Designing a nanobody against a GNAT family acetyltransferase

A leucine stands on a strand of our target, a GNAT family N-acetyltransferase from Bacillales, and the starting nanobody surrounds it with both loop and framework residues. Just beyond it, the target chain passes through a methionine into a short tyrosine-glycine loop.

Target sequence: MRKNYEIKVAETAEEIREALRLRNDVFVKEQKLFPQSDQDEHDEKAIFINAWSKKADRLAGTVRCYEDPEKSGIWWGGRLAVEEQFRIKGVGVYLIRAAVDEVTKQKAARFLATVQKENIRLFSKLGWVPCGEGLLMYGVPHQTMEMKLYEQAKAT

Starting nanobody: QVQLVESGGGLVQAGGSLRLSCAASGSTFSKYDMGWYRQAPGKQRDFLAVISSYGVINYADSVKGRFTISRDNAKNTAYLQMNSLKVEDTAVYYCAANNPSYPGNQYWGQGTQVTVSS

Predicted complex (target, then binder):
């Protein structure tokens, strides 16, 4: 299953445009969290990680990560978008793991994400832990969660 | 850096209505998600309602159809209209605010007491 996808950092303007288009389809058109665009000021310096389906020859999913502009060493993951037909194929998990690997390469001190209620259990199974109280995000209650970056180095 | 002050709480008979207000100061209100929570004695704080800066609204199932959240960005104020109040709605009601671009800093008001008598 993992071998059917190529997971890599987006390096070209076209690759970033593809990621932004998929985010628009998911967060604006499908989920209706934003009126026109889910883009924000963090996209300019974010690292985009894309999952390409080899079989379908197209983008299956994307995630971004960025360093908090006010808190050096604190990194945020977010905007995890997976095209509907790929959602049961584990693409989200591949992207979350790739984001953890990337921020570890960036020498992040902490890696945080804000997670919708229905995804808390999945993130917990992947080793993320709740961090603080629930919070209000784009008209939806969320939970901040943290990945313990350097304890993973001890795993098999 | 954002200060929230709730008002409009009080004593009301079951079946009655109250309108809570949450006045915000200190920062740009129009970028914030605004929400309401409540806490009954001996219980955890419960989510009730949220309204985004874009007008996306969600409610907890327990209050859907009876409570209405709204906001007035010109007055830096969020509102909770509470209709058909029940004795089990008795709690301290808290306003909350979060800027989704900087999610580490959700702010809370001091709370306002709502008491529903039968």
């Amino acid at each position: 299953m993992r071998k059917n996808y190529e997971i890599k950092v987006a390096e070209t303007a076209e690759e970033i445009r593809e990621a932004l288009r998929l985010r628009n389809d998911v967060f604006v058109k499908e989920q209706k969290l934003f009126p026109q665009s889910d883009q924000d000021e963090h996209d300019e310096k974010a690292i985009f990680i894309n999952a390409w389906s080899k079989k379908a020859d197209r983008l299956a999913g994307t995630v971004r990560c960025y360093e908090d502009p006010e808190k050096s060493g604190i990194w945020w993951g977010g905007r995890l978008a997976v095209e509907e037909q790929f959602r049961i194929k584990g693409v989200g998990v591949y992207l979350i793991r790739a984001a953890v690997d990337e921020v570890t390469k960036q020498k992040a001190a902490r890696f945080l994400a804000t997670v919708q209620k229905e995804n808390i259990r999945l993130f917990s199974k992947l080793g993320w832990v709740p961090c603080g109280e629930g919070l209000l995000m784009y008209g939806v209650p969320h939970q901040t969660m943290e990945m313990k970056l350097y304890e993973q180095a001890k795993a098999t | 850096q954002v200060q929230l002050v709730e008002s409009g709480g009080g004593l009301v008979q079951a079946g009655g209505s109250l309108r809570l207000s949450c006045a915000a100061s200190g920062s740009t209100f129009s970028k914030y998600d605004m929400g309401w929570y409540r806490q009954a004695p001996g219980k955890q704080r419960d989510f009730l309602a949220v309204i985004s800066s874009y007008g996306v609204i969600n409610y907890a199932d327990s209050v859907k159809g009876r409570f209405t959240i709204s906001r007035d960005n010109a007055k830096n104020t969020a509102y909770l209209q509470m209709n058909s109040l029940k004795v089990e709605d008795t709690a301290v009601y808290y306003c909350a605010a979060n800027n989704p671009s900087y999610p580490g800093n959700q702010y809370w008001g001091q709370g306002t007491q709502v008491t529903v008598s039968s």

Numbering is sequential along each chain, not by an antibody scheme. All structures here are computed, and every statement about binding comes from prediction rather than measurement. Each mutant is compared with the parent sequence, meaning the best design so far. Substitutions are always in the binder, and the residues they contact belong to the target.

We begin with D33Y in CDR1. Asp33 packs against the target's Leu136, Met137 and Tyr138 and hydrogen-bonds to the backbone of Tyr138 and Gly139. The predicted binding outlook is strongly negative. No reliable pose emerges, probably because a bulky ring cannot replace a small carboxylate fitted against that backbone.

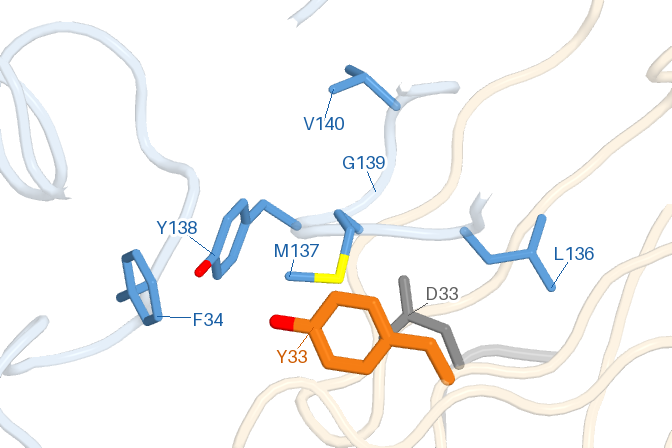
D33Y, with the old side chain in gray, the new one in orange and target residues, including Leu136, Tyr138 and Gly139, in blue. Only one of the repeated predictions is pictured each time, with dashes for its possible hydrogen bonds; the text goes by what most predictions agree on, which may be fewer bonds.

The next mutant pairs M34R in CDR1 with S101R in CDR3. Met34 only grazes Leu136, while Ser101 hydrogen-bonds through its backbone to His42 on a target helix. Predicted binding improves greatly, and this becomes the parent sequence. Arg34 remains peripheral, but Arg101 keeps the backbone bond and adds packing and a salt bridge with Glu41. The binder's Arg45 also forms a salt bridge with Glu133. Charge pairing is a plausible explanation, though neither substitution is tested alone.

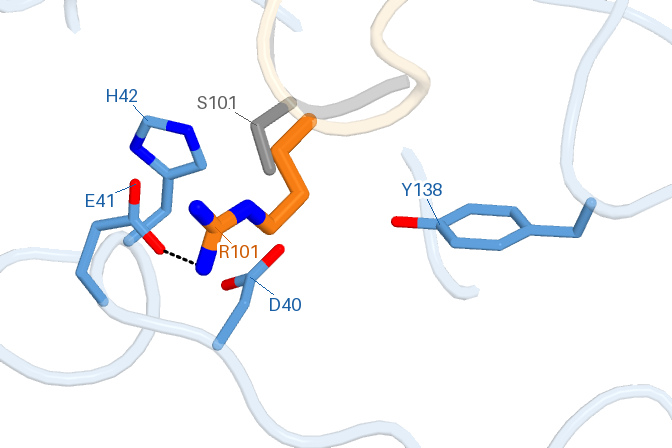
S101R near the target's Asp40, Glu41 and His42.

Q106R changes a CDR3 glutamine that packs on Leu135 and hydrogen-bonds to the backbone of Gly134 and Leu136. The prediction flags a possible large loss of affinity. Arginine retains the Leu135 and Gly134 contacts but loses the bond to Leu136. An amide both donates and accepts hydrogen bonds, whereas arginine's side chain only donates, which may matter along this strand.

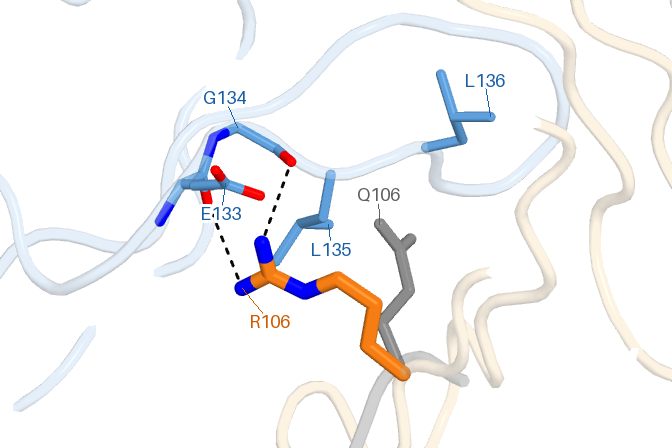
Q106R beside the target's Gly134, Leu135 and Leu136.

Now take D33L with G35R, both in CDR1. Asp33 holds the backbone of the tyrosine-glycine loop, and Gly35 lies at the fringe of Leu136. As modeled, the pair appears to impair binding severely, and the complex cannot be placed with confidence. Leucine's side chain cannot hydrogen-bond, and arginine may not fit where glycine sat; either could be responsible.

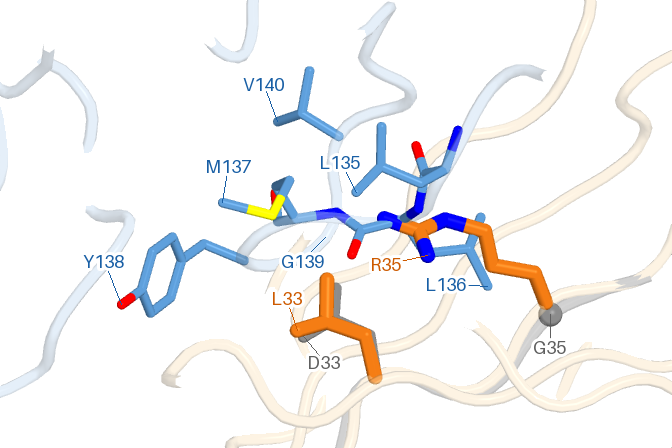
D33L and G35R laid onto the parent's pose, near the target's Leu136, Tyr138 and Gly139.

P100L and R101S alter neighbors in CDR3, where Pro100 rests on Met137 and Tyr138 and Arg101 pairs with Glu41. The computed outlook is strongly negative, with no dependable pose. Serine cannot make the salt bridge, but the starting design docks with serine here, so suspicion also falls on the loss of proline.

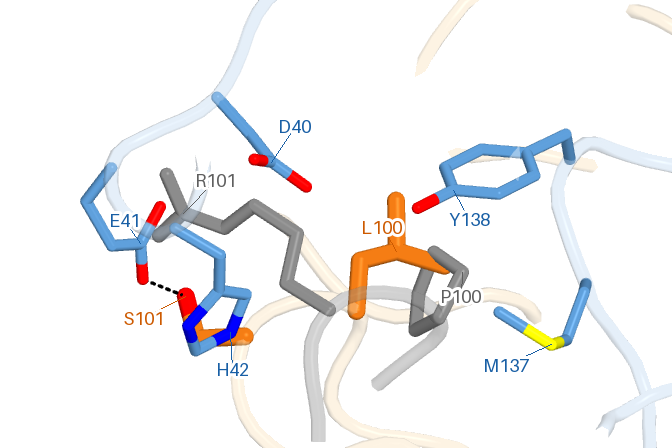
P100L and R101S near the target's Glu41, His42, Met137 and Tyr138.

Further along CDR3, P103L replaces a proline that sits against Trp76, Thr114 and Met137. Predicted binding worsens. Leucine keeps Trp76 and Met137 but loses Thr114, and the binder's Tyr102 lets go of Glu41 and His42, although Asp33 gains a bond to the Met137 backbone. Proline's ring may help set the loop so that its neighbor reaches the helix.

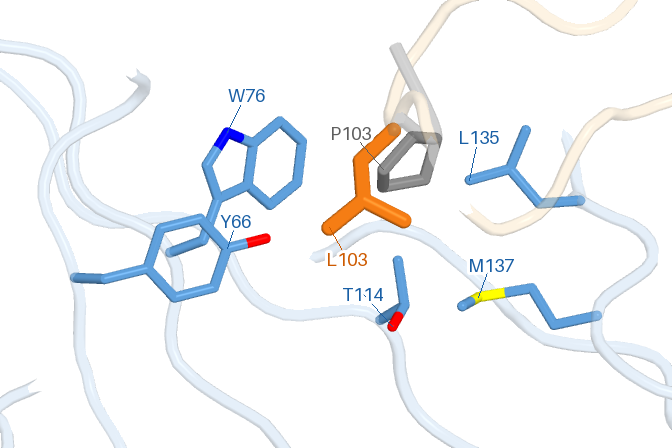
P103L among the target's Trp76, Thr114 and Met137.

S52T adds a methyl group to a CDR2 serine that packs on Tyr138. The computed flag is for a possible large drop in affinity. No trustworthy pose remains to explain it, but the space beside Tyr138 may be too tight for a branched side chain.

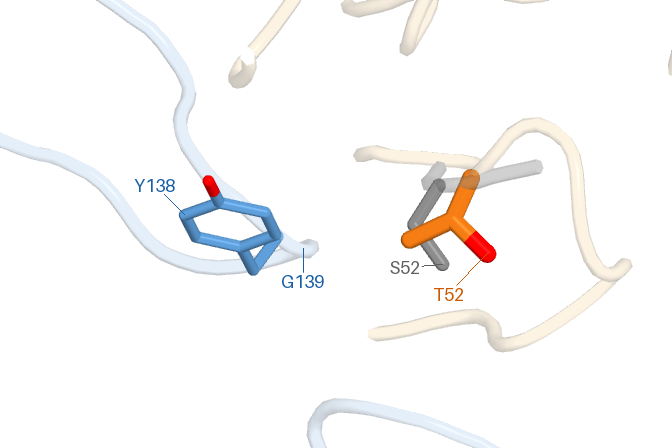
S52T next to the target's Tyr138 and Gly139.

G35L changes only the CDR1 glycine that brushes Leu136. In the model it appears to weaken binding sharply, and docking becomes uncertain. Arginine here also belongs to a poorly docked mutant, so the glycine may be leaving room for the target's leucine. A residue with little contact is not necessarily free to change.

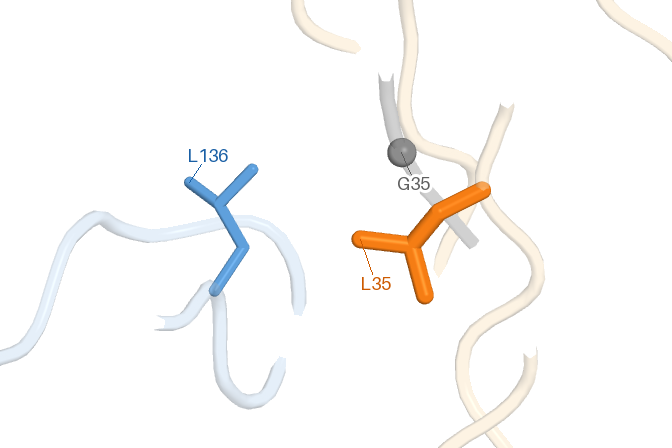
G35L beside the target's Leu136.

Y54I comes together with R101H. Tyr54 in CDR2 lies against Phe34 and Pro35, and Arg101 engages Glu41 and His42. The predicted outlook is negative. Ile54 reaches only Pro35, and His101 keeps only the backbone bond to His42. The binder's Arg45 trades its salt bridge with Glu133 for packing, while its Tyr37 gains contacts with Gly134 and Leu135. Lost aromatic packing and lost charge pairing could both contribute.

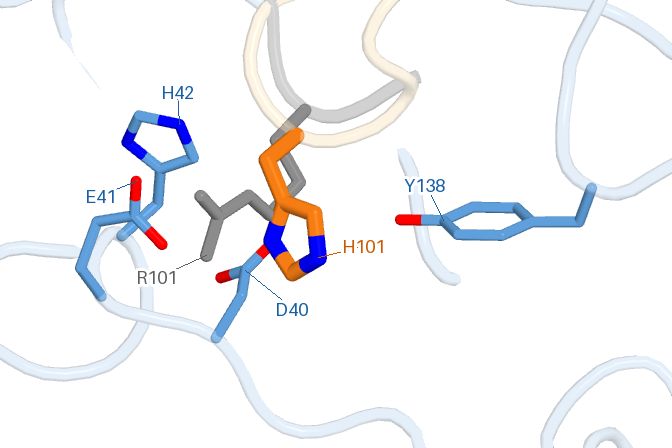
R101H near the target's Asp40, Glu41 and His42.

P100I changes just the proline lying on Met137 and Tyr138. Computed binding worsens greatly, and no convincing pose is found. Since Arg101 is still present, replacing the proline is enough by itself. Isoleucine and leucine are both hydrophobic, which suggests that proline's compact shape or backbone restraint is what counts.

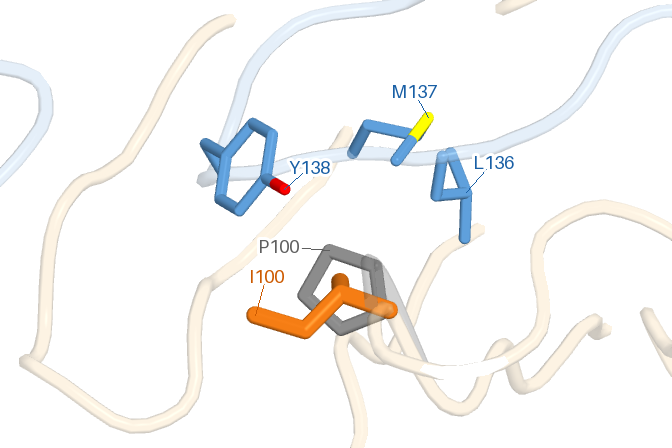
P100I by the target's Leu136, Met137 and Tyr138.

R34S is combined with N98R. Arg34 has only a glancing contact with Leu136, whereas Asn98 in CDR3 packs on that leucine and hydrogen-bonds to its backbone. The prediction flags a possible steep loss of affinity, and the binder has no settled placement. A long arginine may crowd the strand, but its effect cannot be separated from that of R34S.

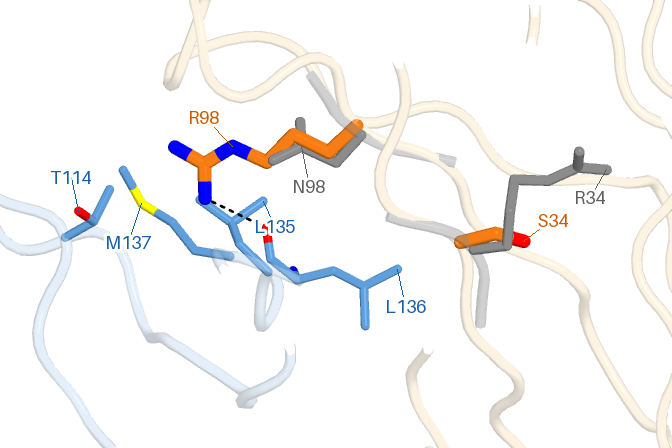
R34S and N98R near the target's Leu135, Leu136 and Met137.

N98V alone replaces that same hydrogen-bonding asparagine at Leu136. It appears, as modeled, to impair binding substantially. Valine packs on Leu135 and Leu136 but loses the backbone bond. Elsewhere the binder's Arg45 loses its salt bridge, and its Pro100 gains a backbone bond to Tyr138. Extra nonpolar contact seems a poor exchange for a short amide matched to the strand.

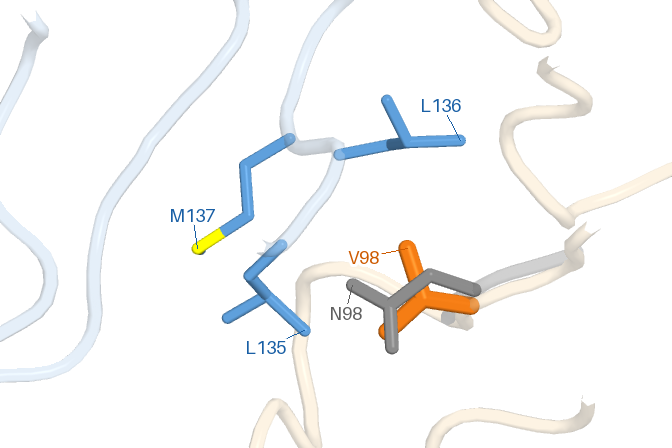
N98V against the target's Leu135 and Leu136.

P100E and G104L both lie in CDR3, where Pro100 covers Met137 and Tyr138 and Gly104 just reaches Trp76. The modeled binding outlook is strongly negative. Glu100 keeps the proline's partners and Leu104 packs on Lys71 and Trp76, while the binder's Tyr102 loses its packing on His42. The contacts hardly explain so large a drop, though removing a proline and a glycine could disturb the loop's preferred shape.

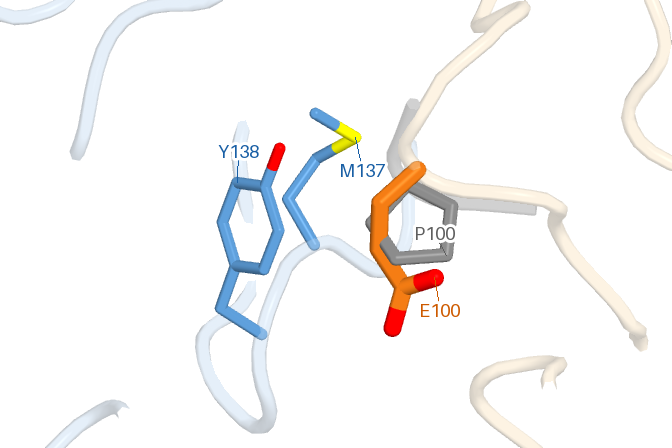
P100E beside the target's Met137 and Tyr138.

Y54W and R101Y replace the tyrosine on Phe34 and Pro35 and the arginine paired with Glu41. Predicted binding worsens. The binder's Trp54 keeps the old contacts, adds Leu33 and Tyr138, and hydrogen-bonds to the Leu33 backbone. Tyr101 packs on Asp40 and Tyr138 and retains the His42 bond. Smaller contacts shift elsewhere, and the salt bridges to Glu41 and Glu133 both disappear. Added aromatic surface may not compensate for them, although the two substitutions remain entangled.

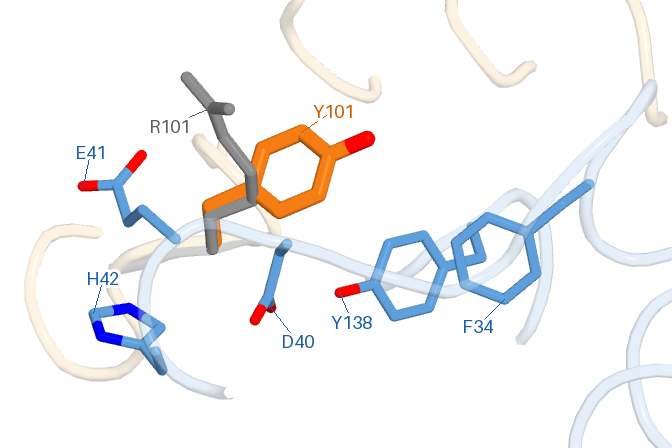
R101Y near the target's Asp40, Glu41, His42 and Tyr138.

D33E with V50T lengthens the aspartate bonded to Tyr138 and Gly139 and puts a hydroxyl on a CDR2 valine that touches Leu136, Gly139 and Val140. The computed flag is for a possible major loss of affinity, and no credible pose results. Glutamate may overshoot the backbone despite having the same charge, or threonine may be too polar for this patch.

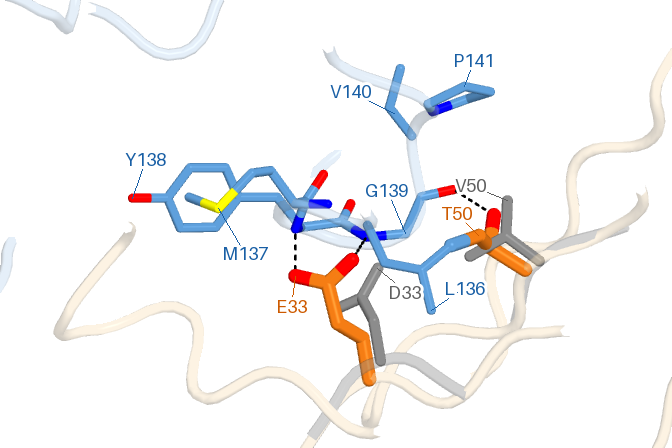
D33E and V50T near the target's Leu136, Tyr138, Gly139 and Val140.

N58T alters a CDR2 asparagine that hydrogen-bonds to the Gly139 backbone. In the model it appears to enhance binding, and it is carried forward. Threonine preserves the bond and adds packing on Pro141, probably because it offers a hydroxyl and a methyl group within one short side chain.

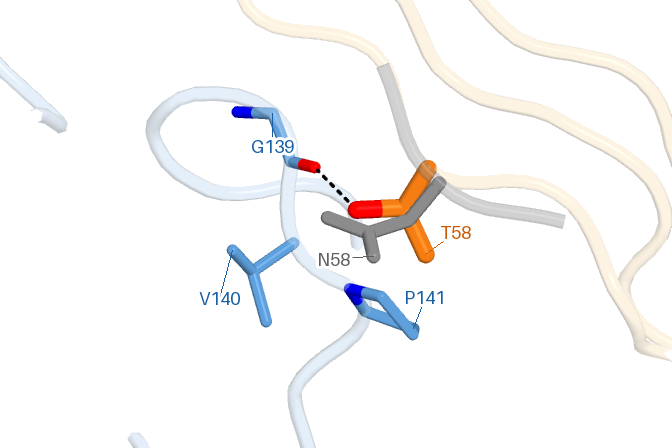
N58T beside the target's Gly139, Val140 and Pro141.

The best design therefore carries M34R, S101R and N58T. Its modeled interface is confident, and it is predicted to bind far better than the starting nanobody.

Final sequence: QVQLVESGGGLVQAGGSLRLSCAASGSTFSKYDRGWYRQAPGKQRDFLAVISSYGVITYADSVKGRFTISRDNAKNTAYLQMNSLKVEDTAVYYCAANNPRYPGNQYWGQGTQVTVSS

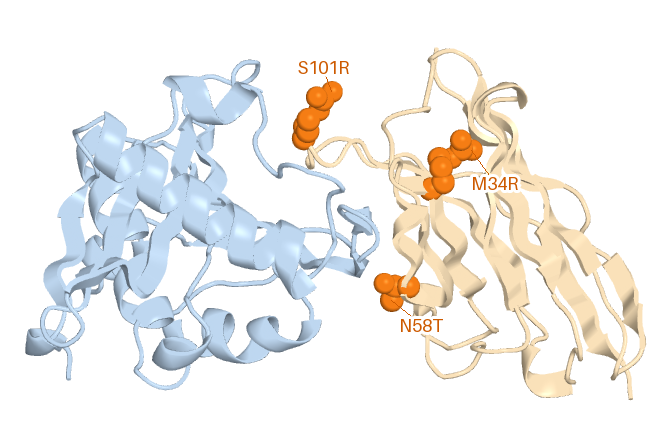
The final complex, with the target in pale blue, the binder in pale orange and the side chains that differ from the start as orange spheres.

What the predictions favor is a close fit to the target's stretch from Gly134 to Pro141. Its backbone takes hydrogen bonds from compact polar side chains on the binder: aspartate at 33, threonine at 58, asparagine at 98 and glutamine at 106. The binder's Tyr37, Phe47 and Val50 provide a nonpolar surround for Leu136, while glycine at 35 and serine at 52 appear to need to stay small. Prolines are preferred at 100 and 103, against the target's Met137, Tyr138 and Trp76. At the edges, the favored design has arginine at 101 facing Glu41 and tyrosine at 54 on the target's Phe34 and Pro35, though the evidence for both comes from paired substitutions.

The predictions argue against adding bulk near Leu136 and Tyr138, replacing the CDR3 prolines, or giving up a hydrogen bond to the target's backbone for more packing. The changes they reward keep those bonds and add a complementary contact beside them.